The target was a bacterial HEPN domain-containing protein: MPPEDAGASEAREWLSKARGDLRAAEHGATAQPPITGDMVFHAQQVVEKSLKAFLSRHEVPFRKTHNLVELGEQSARLEPDLEPLLRKAAYLTEYSWRFRYPGDAEEPDIDEAREAVDLAAEVLEAILDRIPEPRS

The starting binder was this nanobody, numbered sequentially along the chain: QVKLQESGGGLVQPGGSLRLSCASSVPLTSEDISGWYRQAPGKQRELVAGIAGNRPYFYADSVKGRFTISRDDAKNTVFLQMNSLTTEDTAVYYCNAGIERGDSDRRYWGQGTQVTVSS

Every structure and every verdict on binding here came from computation, with nothing measured in an experiment.

## Mutant 1: Ala52Ser/Arg55Ile/Phe58Gly

Let's begin in the nanobody's CDR2, with Ala52Ser/Arg55Ile/Phe58Gly. Ala52 grazed target Val69, Arg55 formed a salt bridge with target Glu73, and Phe58 rested against target Tyr91. What happened to predicted binding was that it rose sharply, and this became the working design.

Ser52 now hydrogen-bonded to target Asn67 and sat against Val69, Ile55 lay across target Val69 and Glu73, and Gly58 only brushed Tyr91. Over in CDR3, Glu100 gained hydrogen bonds to target Thr65 and the backbone of His66. Perhaps CDR2 fitted more snugly, though this mutant alone could not divide the credit.

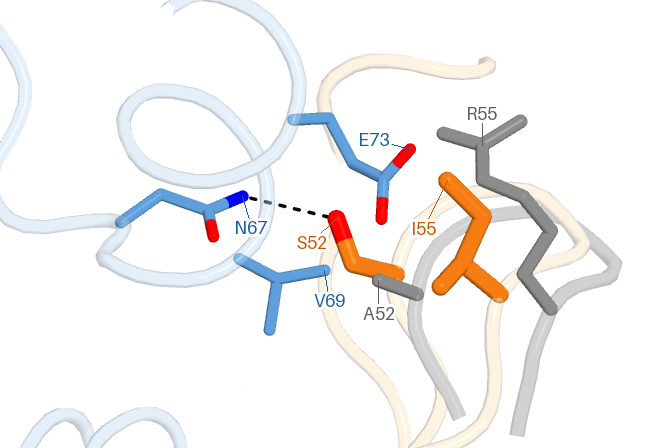
Arg55Ile and Ala52Ser, with old side chains in gray, new ones in orange, and target Asn67, Val69 and Glu73 in blue. Dashes in these pictures mark polar contacts in a single prediction; the text follows the consensus of the predictions, so the two can differ.

## Mutant 2: Ser52Gly

Ser52Gly removed the side chain that met target Asn67 and Val69. It seemed to diminish predicted affinity greatly, so serine stayed.

Glycine still reached Asn67 through its backbone but no longer touched Val69. Binder Tyr57 also left target Ala90 and Tyr91 for Thr93, suggesting that serine had helped seat the whole loop.

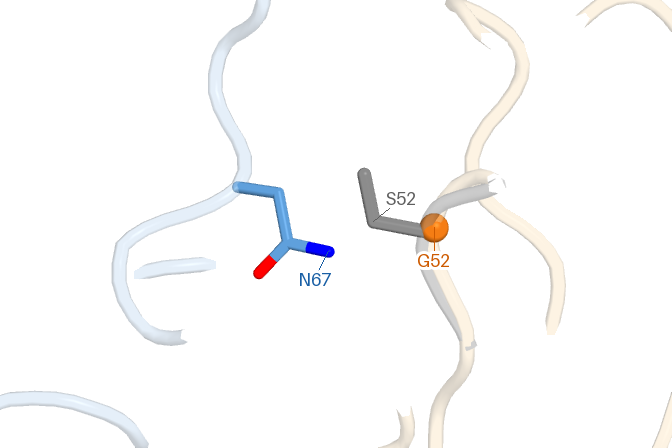
Ser52Gly beside target Asn67, with the old binder laid onto the new pose.

## Mutant 3: Ile33Phe/Arg107Asn

Now take Ile33Phe/Arg107Asn. Ile33, in CDR1, leaned on target Asn67, while Arg107, in CDR3, lay against target Trp97. The computed effect on affinity was severely detrimental, and both mutations were dropped.

No reliable bound arrangement emerged. The phenyl ring may have been too bulky, or asparagine too short to cover a tryptophan as arginine can.

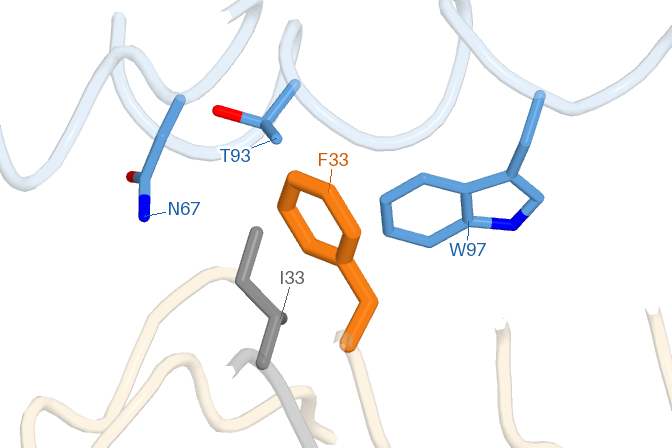
Ile33Phe with target Asn67, Thr93 and Trp97.

## Mutant 4: Ser52Leu

Ser52Leu put a branched hydrocarbon where the binder had hydrogen-bonded to target Asn67. In this mutant, the modelled bond with the target was far weaker than in the working design, which stood unchanged.

The nanobody could not be placed with any certainty. Leucine has no hydroxyl, and it probably needed more room than this spot offered.

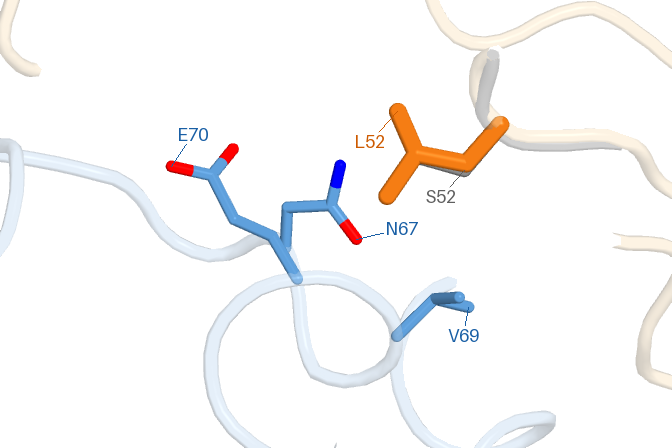
Ser52Leu laid onto the earlier pose, near target Asn67, Val69 and Glu70.

## Mutant 5: Tyr57Phe/Asp103Glu

Next came Tyr57Phe/Asp103Glu. Tyr57, in CDR2, nestled against target Val69, Ala90 and Tyr91, and Asp103, in CDR3, formed a salt bridge with target Lys64. What happened to predicted binding was that it more or less stayed put, and neither mutation was kept.

Phe57 held the same three contacts, so the ring apparently did most of the work on that hydrophobic patch. Glu103 had no lasting partner, and binder Asp105 lost a salt bridge to target Arg100. New contacts from framework Tyr37 and Arg45 to target Arg98 may have compensated.

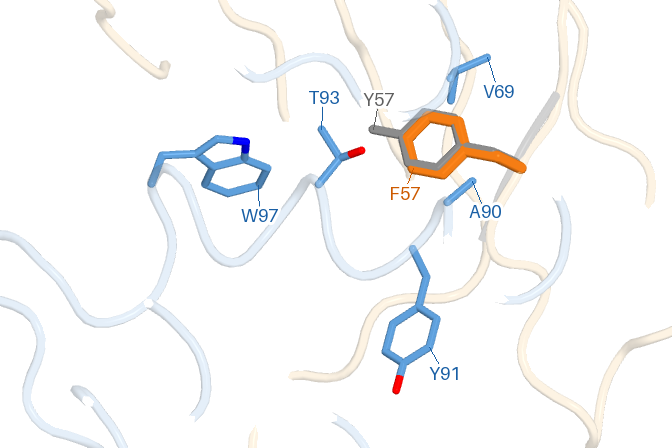
Tyr57Phe among target Val69, Ala90 and Tyr91.

## Mutant 6: Ser52Ile/Tyr57Lys/Arg107Tyr

Ser52Ile/Tyr57Lys/Arg107Tyr changed the serine at target Asn67, the ring on the hydrophobic patch and the arginine on target Trp97. The combination seemed to cut modelled affinity drastically and was set aside.

There was no trustworthy pose to inspect. Crowding at binder position 52 and a charge on the hydrophobic patch were both plausible causes, and the part played by Tyr107 could not be separated out.

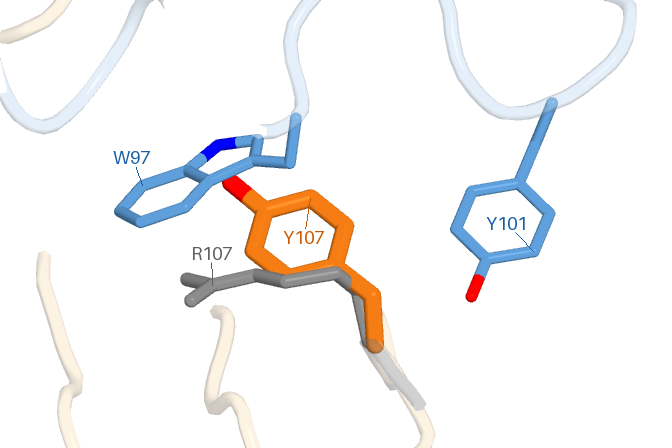
Arg107Tyr laid onto the earlier pose, beside target Trp97 and Tyr101.

## Mutant 7: Tyr57Trp/Arg107Asp

Tyr57Trp/Arg107Asp enlarged the ring that touched target Val69, Ala90 and Tyr91, and reversed the charge next to target Trp97. The expected effect on affinity was strongly detrimental, so the working design carried on as before.

The prediction settled on no convincing complex. Tryptophan may have overfilled the patch, or a short carboxylate may have made a poor partner for the electron-rich face of Trp97.

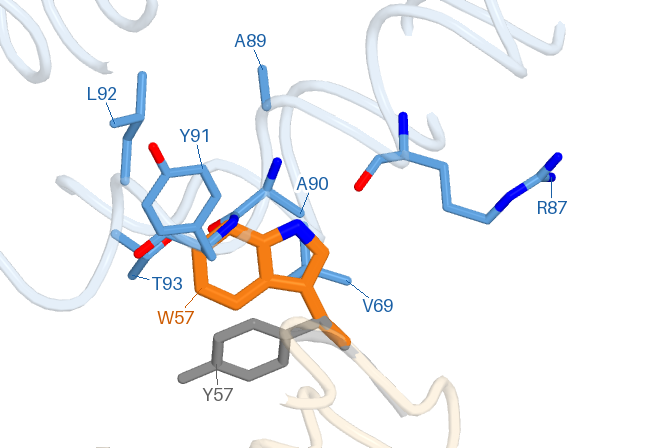
Tyr57Trp laid onto the earlier pose, with target Val69, Ala90, Tyr91 and their neighbors.

## Mutant 8: Tyr57Pro/Arg106Gly

Consider Tyr57Pro/Arg106Gly. Tyr57 covered that same target patch, while Arg106, in CDR3, had no persistent contact with the target. Here the predicted association was much weaker than in the working design, and the pair was discarded.

The binding geometry was left unresolved. Proline removes the aromatic ring and constrains the backbone, whereas glycine loosens it, so either loop could have lost its shape.

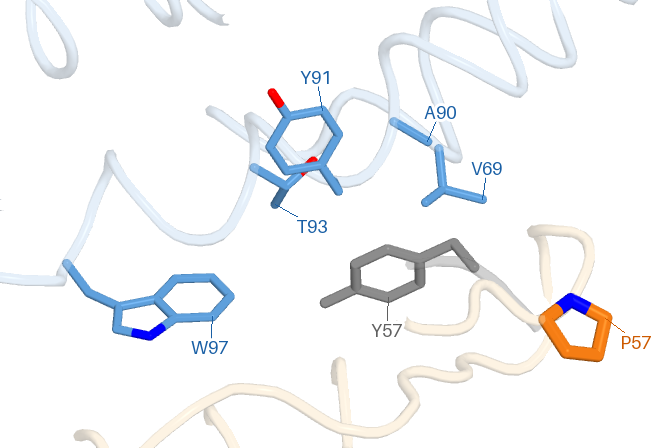
Tyr57Pro laid onto the earlier pose, facing target Val69, Ala90 and Tyr91.

## Mutant 9: Ser52Lys

Ser52Lys exchanged the serine beside target Asn67 and Val69 for a long, positive side chain. What happened to computed binding was that it fell steeply, and serine remained.

No dependable pose came out. You might have pictured lysine pairing with nearby target Glu70, but size probably mattered more than charge.

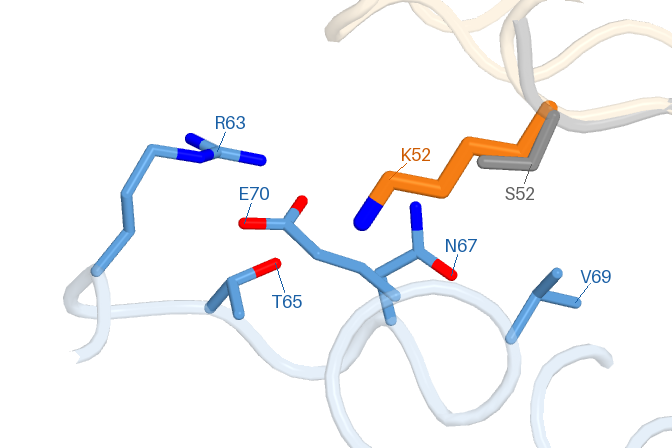
Ser52Lys laid onto the earlier pose, near target Asn67, Val69 and Glu70.

## Mutant 10: Glu31Gln/Arg106Tyr

Glu31Gln/Arg106Tyr removed two charges. Glu31, in CDR1, had a salt bridge with target Arg63, and Arg106 had no regular target partner. The pair seemed to enhance predicted affinity, and both joined the working design.

Gln31 still rested on Arg63, without the salt bridge, and Tyr106 found no stable contact. Binder Asn96 gained a contact with target Trp97, but binder Glu100 lost its hydrogen bonds to target Thr65 and His66, and binder Asp105 lost its bridge to target Arg100. These contacts did not readily explain the gain.

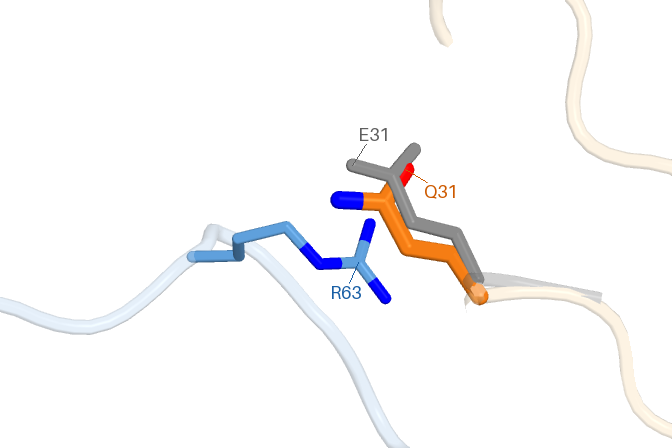
Glu31Gln beside target Arg63.

## Mutant 11: Asp105Gln

Asp105Gln altered a CDR3 residue that by now only skimmed target Tyr101. The predicted effect on affinity was beneficial, and the mutation was carried forward.

Gln105 made a hydrogen bond to target Ser96. Meanwhile, binder Glu100 regained its hydrogen bond to target Thr65, and binder Asp103 settled against target Lys64. The longer, neutral amide likely reached a partner that aspartate could not, steadying the rest of the loop.

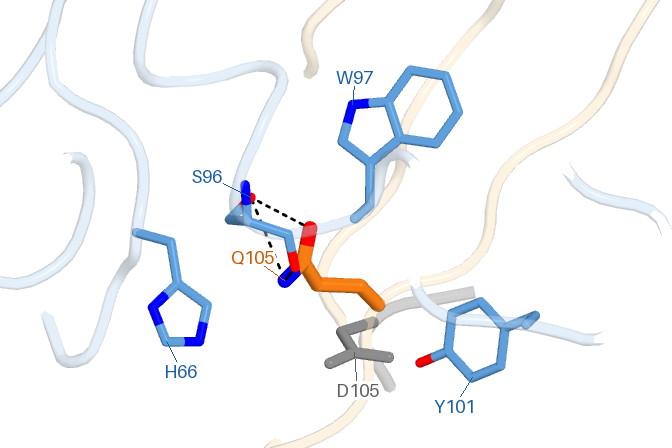
Asp105Gln with target His66, Ser96, Trp97 and Tyr101.

## Mutant 12: Glu100Gln

Glu100Gln swapped another CDR3 acid for an amide. Glu100 had a salt bridge to target Arg63 and hydrogen bonds to target Thr65 and the His66 backbone. In this mutant, the computed hold on the target was weaker than in the working design, so glutamate stayed.

Gln100 maintained none of those contacts. Because the two side chains are nearly the same size, the negative charge was probably what anchored this position to the target's basic loop.

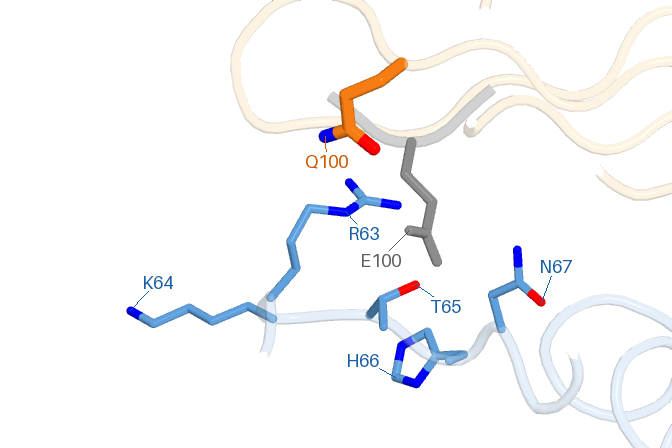
Glu100Gln alongside target residues Arg63 through Asn67.

## Mutant 13: Ile33Phe/Ser52Phe/Asp103Lys

Now look at Ile33Phe/Ser52Phe/Asp103Lys. Binder Ile33 and Ser52 both met target Asn67, and Asp103 paired with target Lys64. What happened to modelled binding was that it dropped a long way, and none of the three was retained.

Both new rings touched Asn67, with Phe33 also reaching target Thr93 and Phe52 reaching target Val69 and Glu70. But the nanobody shifted, Lys103 merely grazed target His66, and binder Gln31 and Tyr57 lost contacts. The rings may have pushed the binder out of position, and Lys64 may have repelled the new lysine.

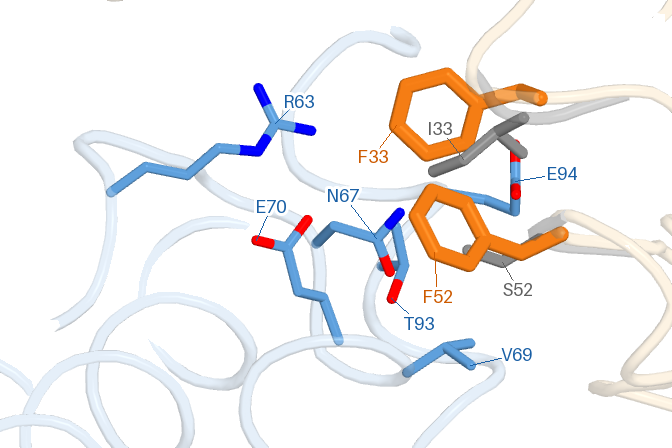
Ser52Phe and Ile33Phe with target Asn67, Val69, Glu70 and Thr93.

## Mutant 14: Ile33Phe/Tyr57Asn/Asp103Leu

Ile33Phe/Tyr57Asn/Asp103Leu replaced the isoleucine on target Asn67 and the aspartate on target Lys64. It also replaced Tyr57, which by now both covered its patch and hydrogen-bonded to target Glu94. The trio seemed to lower expected affinity markedly and went no further.

With no credible pose, the cause remained a guess. Asparagine offers little hydrophobic surface, leucine cannot form a salt bridge, and Phe33 may have added crowding.

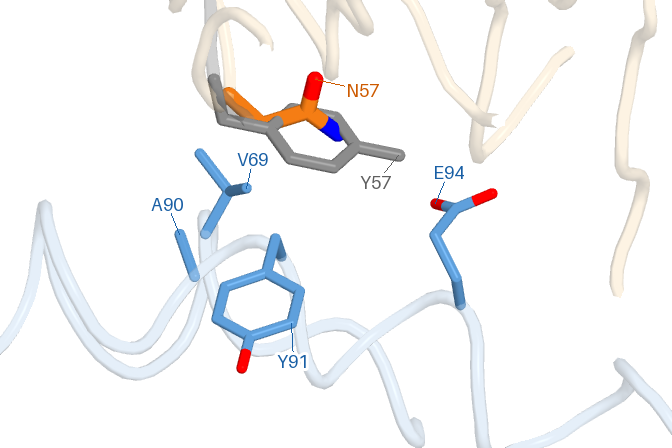
Tyr57Asn laid onto the earlier pose, with target Val69, Ala90, Tyr91 and Glu94.

## Mutant 15: Gly58Ala/Glu100Met/Arg107Glu

Then came Gly58Ala/Glu100Met/Arg107Glu. Gly58 brushed target Tyr91, Glu100 engaged target Arg63, Thr65 and His66, and Arg107 lay on target Trp97. The computed effect on affinity was heavily detrimental, leaving the working design in place.

The nanobody's placement was too uncertain to read contacts from. Methionine lacked the charge that had appeared important at binder position 100, though either of the other mutations could also have contributed.

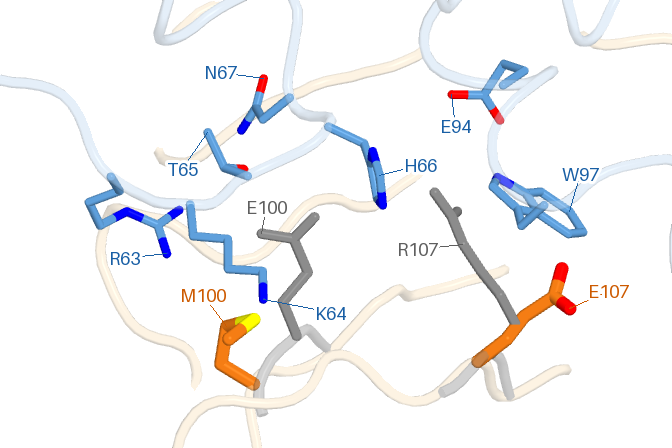
Glu100Met and Arg107Glu laid onto the earlier pose, with target Arg63, Thr65, His66 and Trp97.

## Mutant 16: Gly58Ala

Gly58Ala, on its own, added one methyl group where the binder lightly touched target Tyr91. The predicted bond with the target was far weaker than in the working design, and glycine was kept.

Ala58 touched Tyr91 just as lightly. Elsewhere, binder Ile33 gained a contact with target Thr93, while binder Glu100 and Trp109 lost their packing against target Thr65 and Trp97, respectively. The local contacts did not explain so large a loss, but glycine may have allowed a backbone shape or close approach that other residues could not.

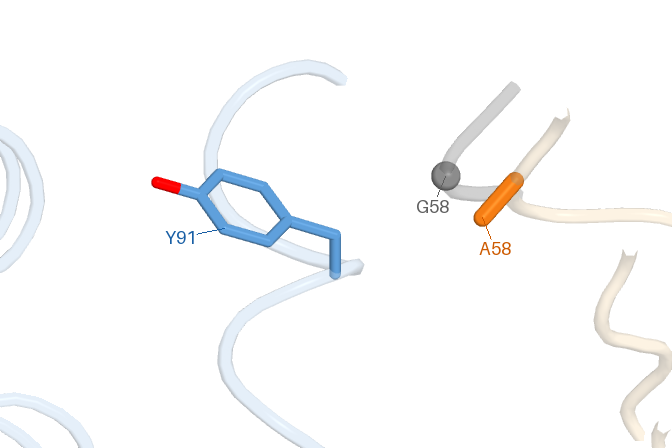
Gly58Ala beside target Tyr91.

## What this target wanted

So the best design came from mutant 11. It carried Glu31Gln/Ala52Ser/Arg55Ile/Phe58Gly/Asp105Gln/Arg106Tyr, had a confidently modelled interface, and was predicted to bind far better than the starting nanobody.

Here is its sequence: QVKLQESGGGLVQPGGSLRLSCASSVPLTSQDISGWYRQAPGKQRELVAGISGNIPYGYADSVKGRFTISRDDAKNTVFLQMNSLTTEDTAVYYCNAGIERGDSQYRYWGQGTQVTVSS

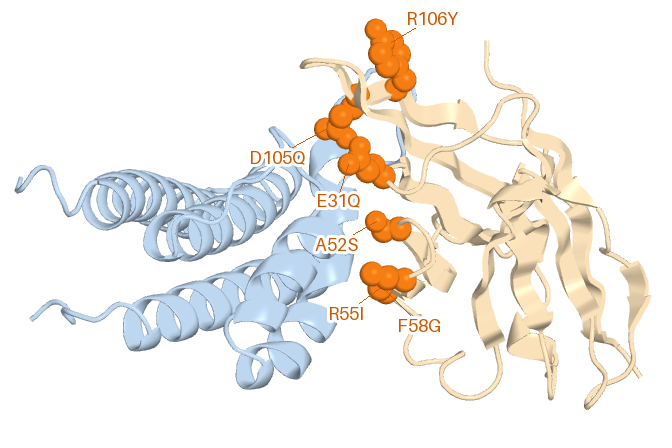
The whole final complex, with the target in pale blue, the binder in pale orange, and side chains that differ from the start as orange spheres.

What should you take home? In CDR2, the predictions favored a small hydrogen-bonding serine at 52 for target Asn67, glycine at 58, and a six-membered aromatic ring at 57 for target Val69, Ala90 and Tyr91. Binder Ile55 added packing on target Val69 and Glu73, although it was never tested alone.

In CDR3, they favored a negative charge at 100 for target Arg63 and its loop, and a neutral glutamine at 105 for target Ser96. Binder Asp103 paired with target Lys64, though one mutant lost that bridge at no clear predicted cost. The binder's Tyr37, Asn96, Arg107 and Trp109 surrounded target Trp97, its Tyr37, Leu47 and Tyr57 met target Glu94, and its Gln31 and Ile33 rested on target Arg63 and Asn67.

The clearest things to avoid, by these predictions, were enlarging Ser52 or removing its side chain, adding even a methyl at 58, and neutralizing Glu100. Phenylalanine at 33, tryptophan or a nonaromatic residue at 57, and replacements for Arg107 also fared poorly, but only alongside other mutations, so treat those as softer warnings.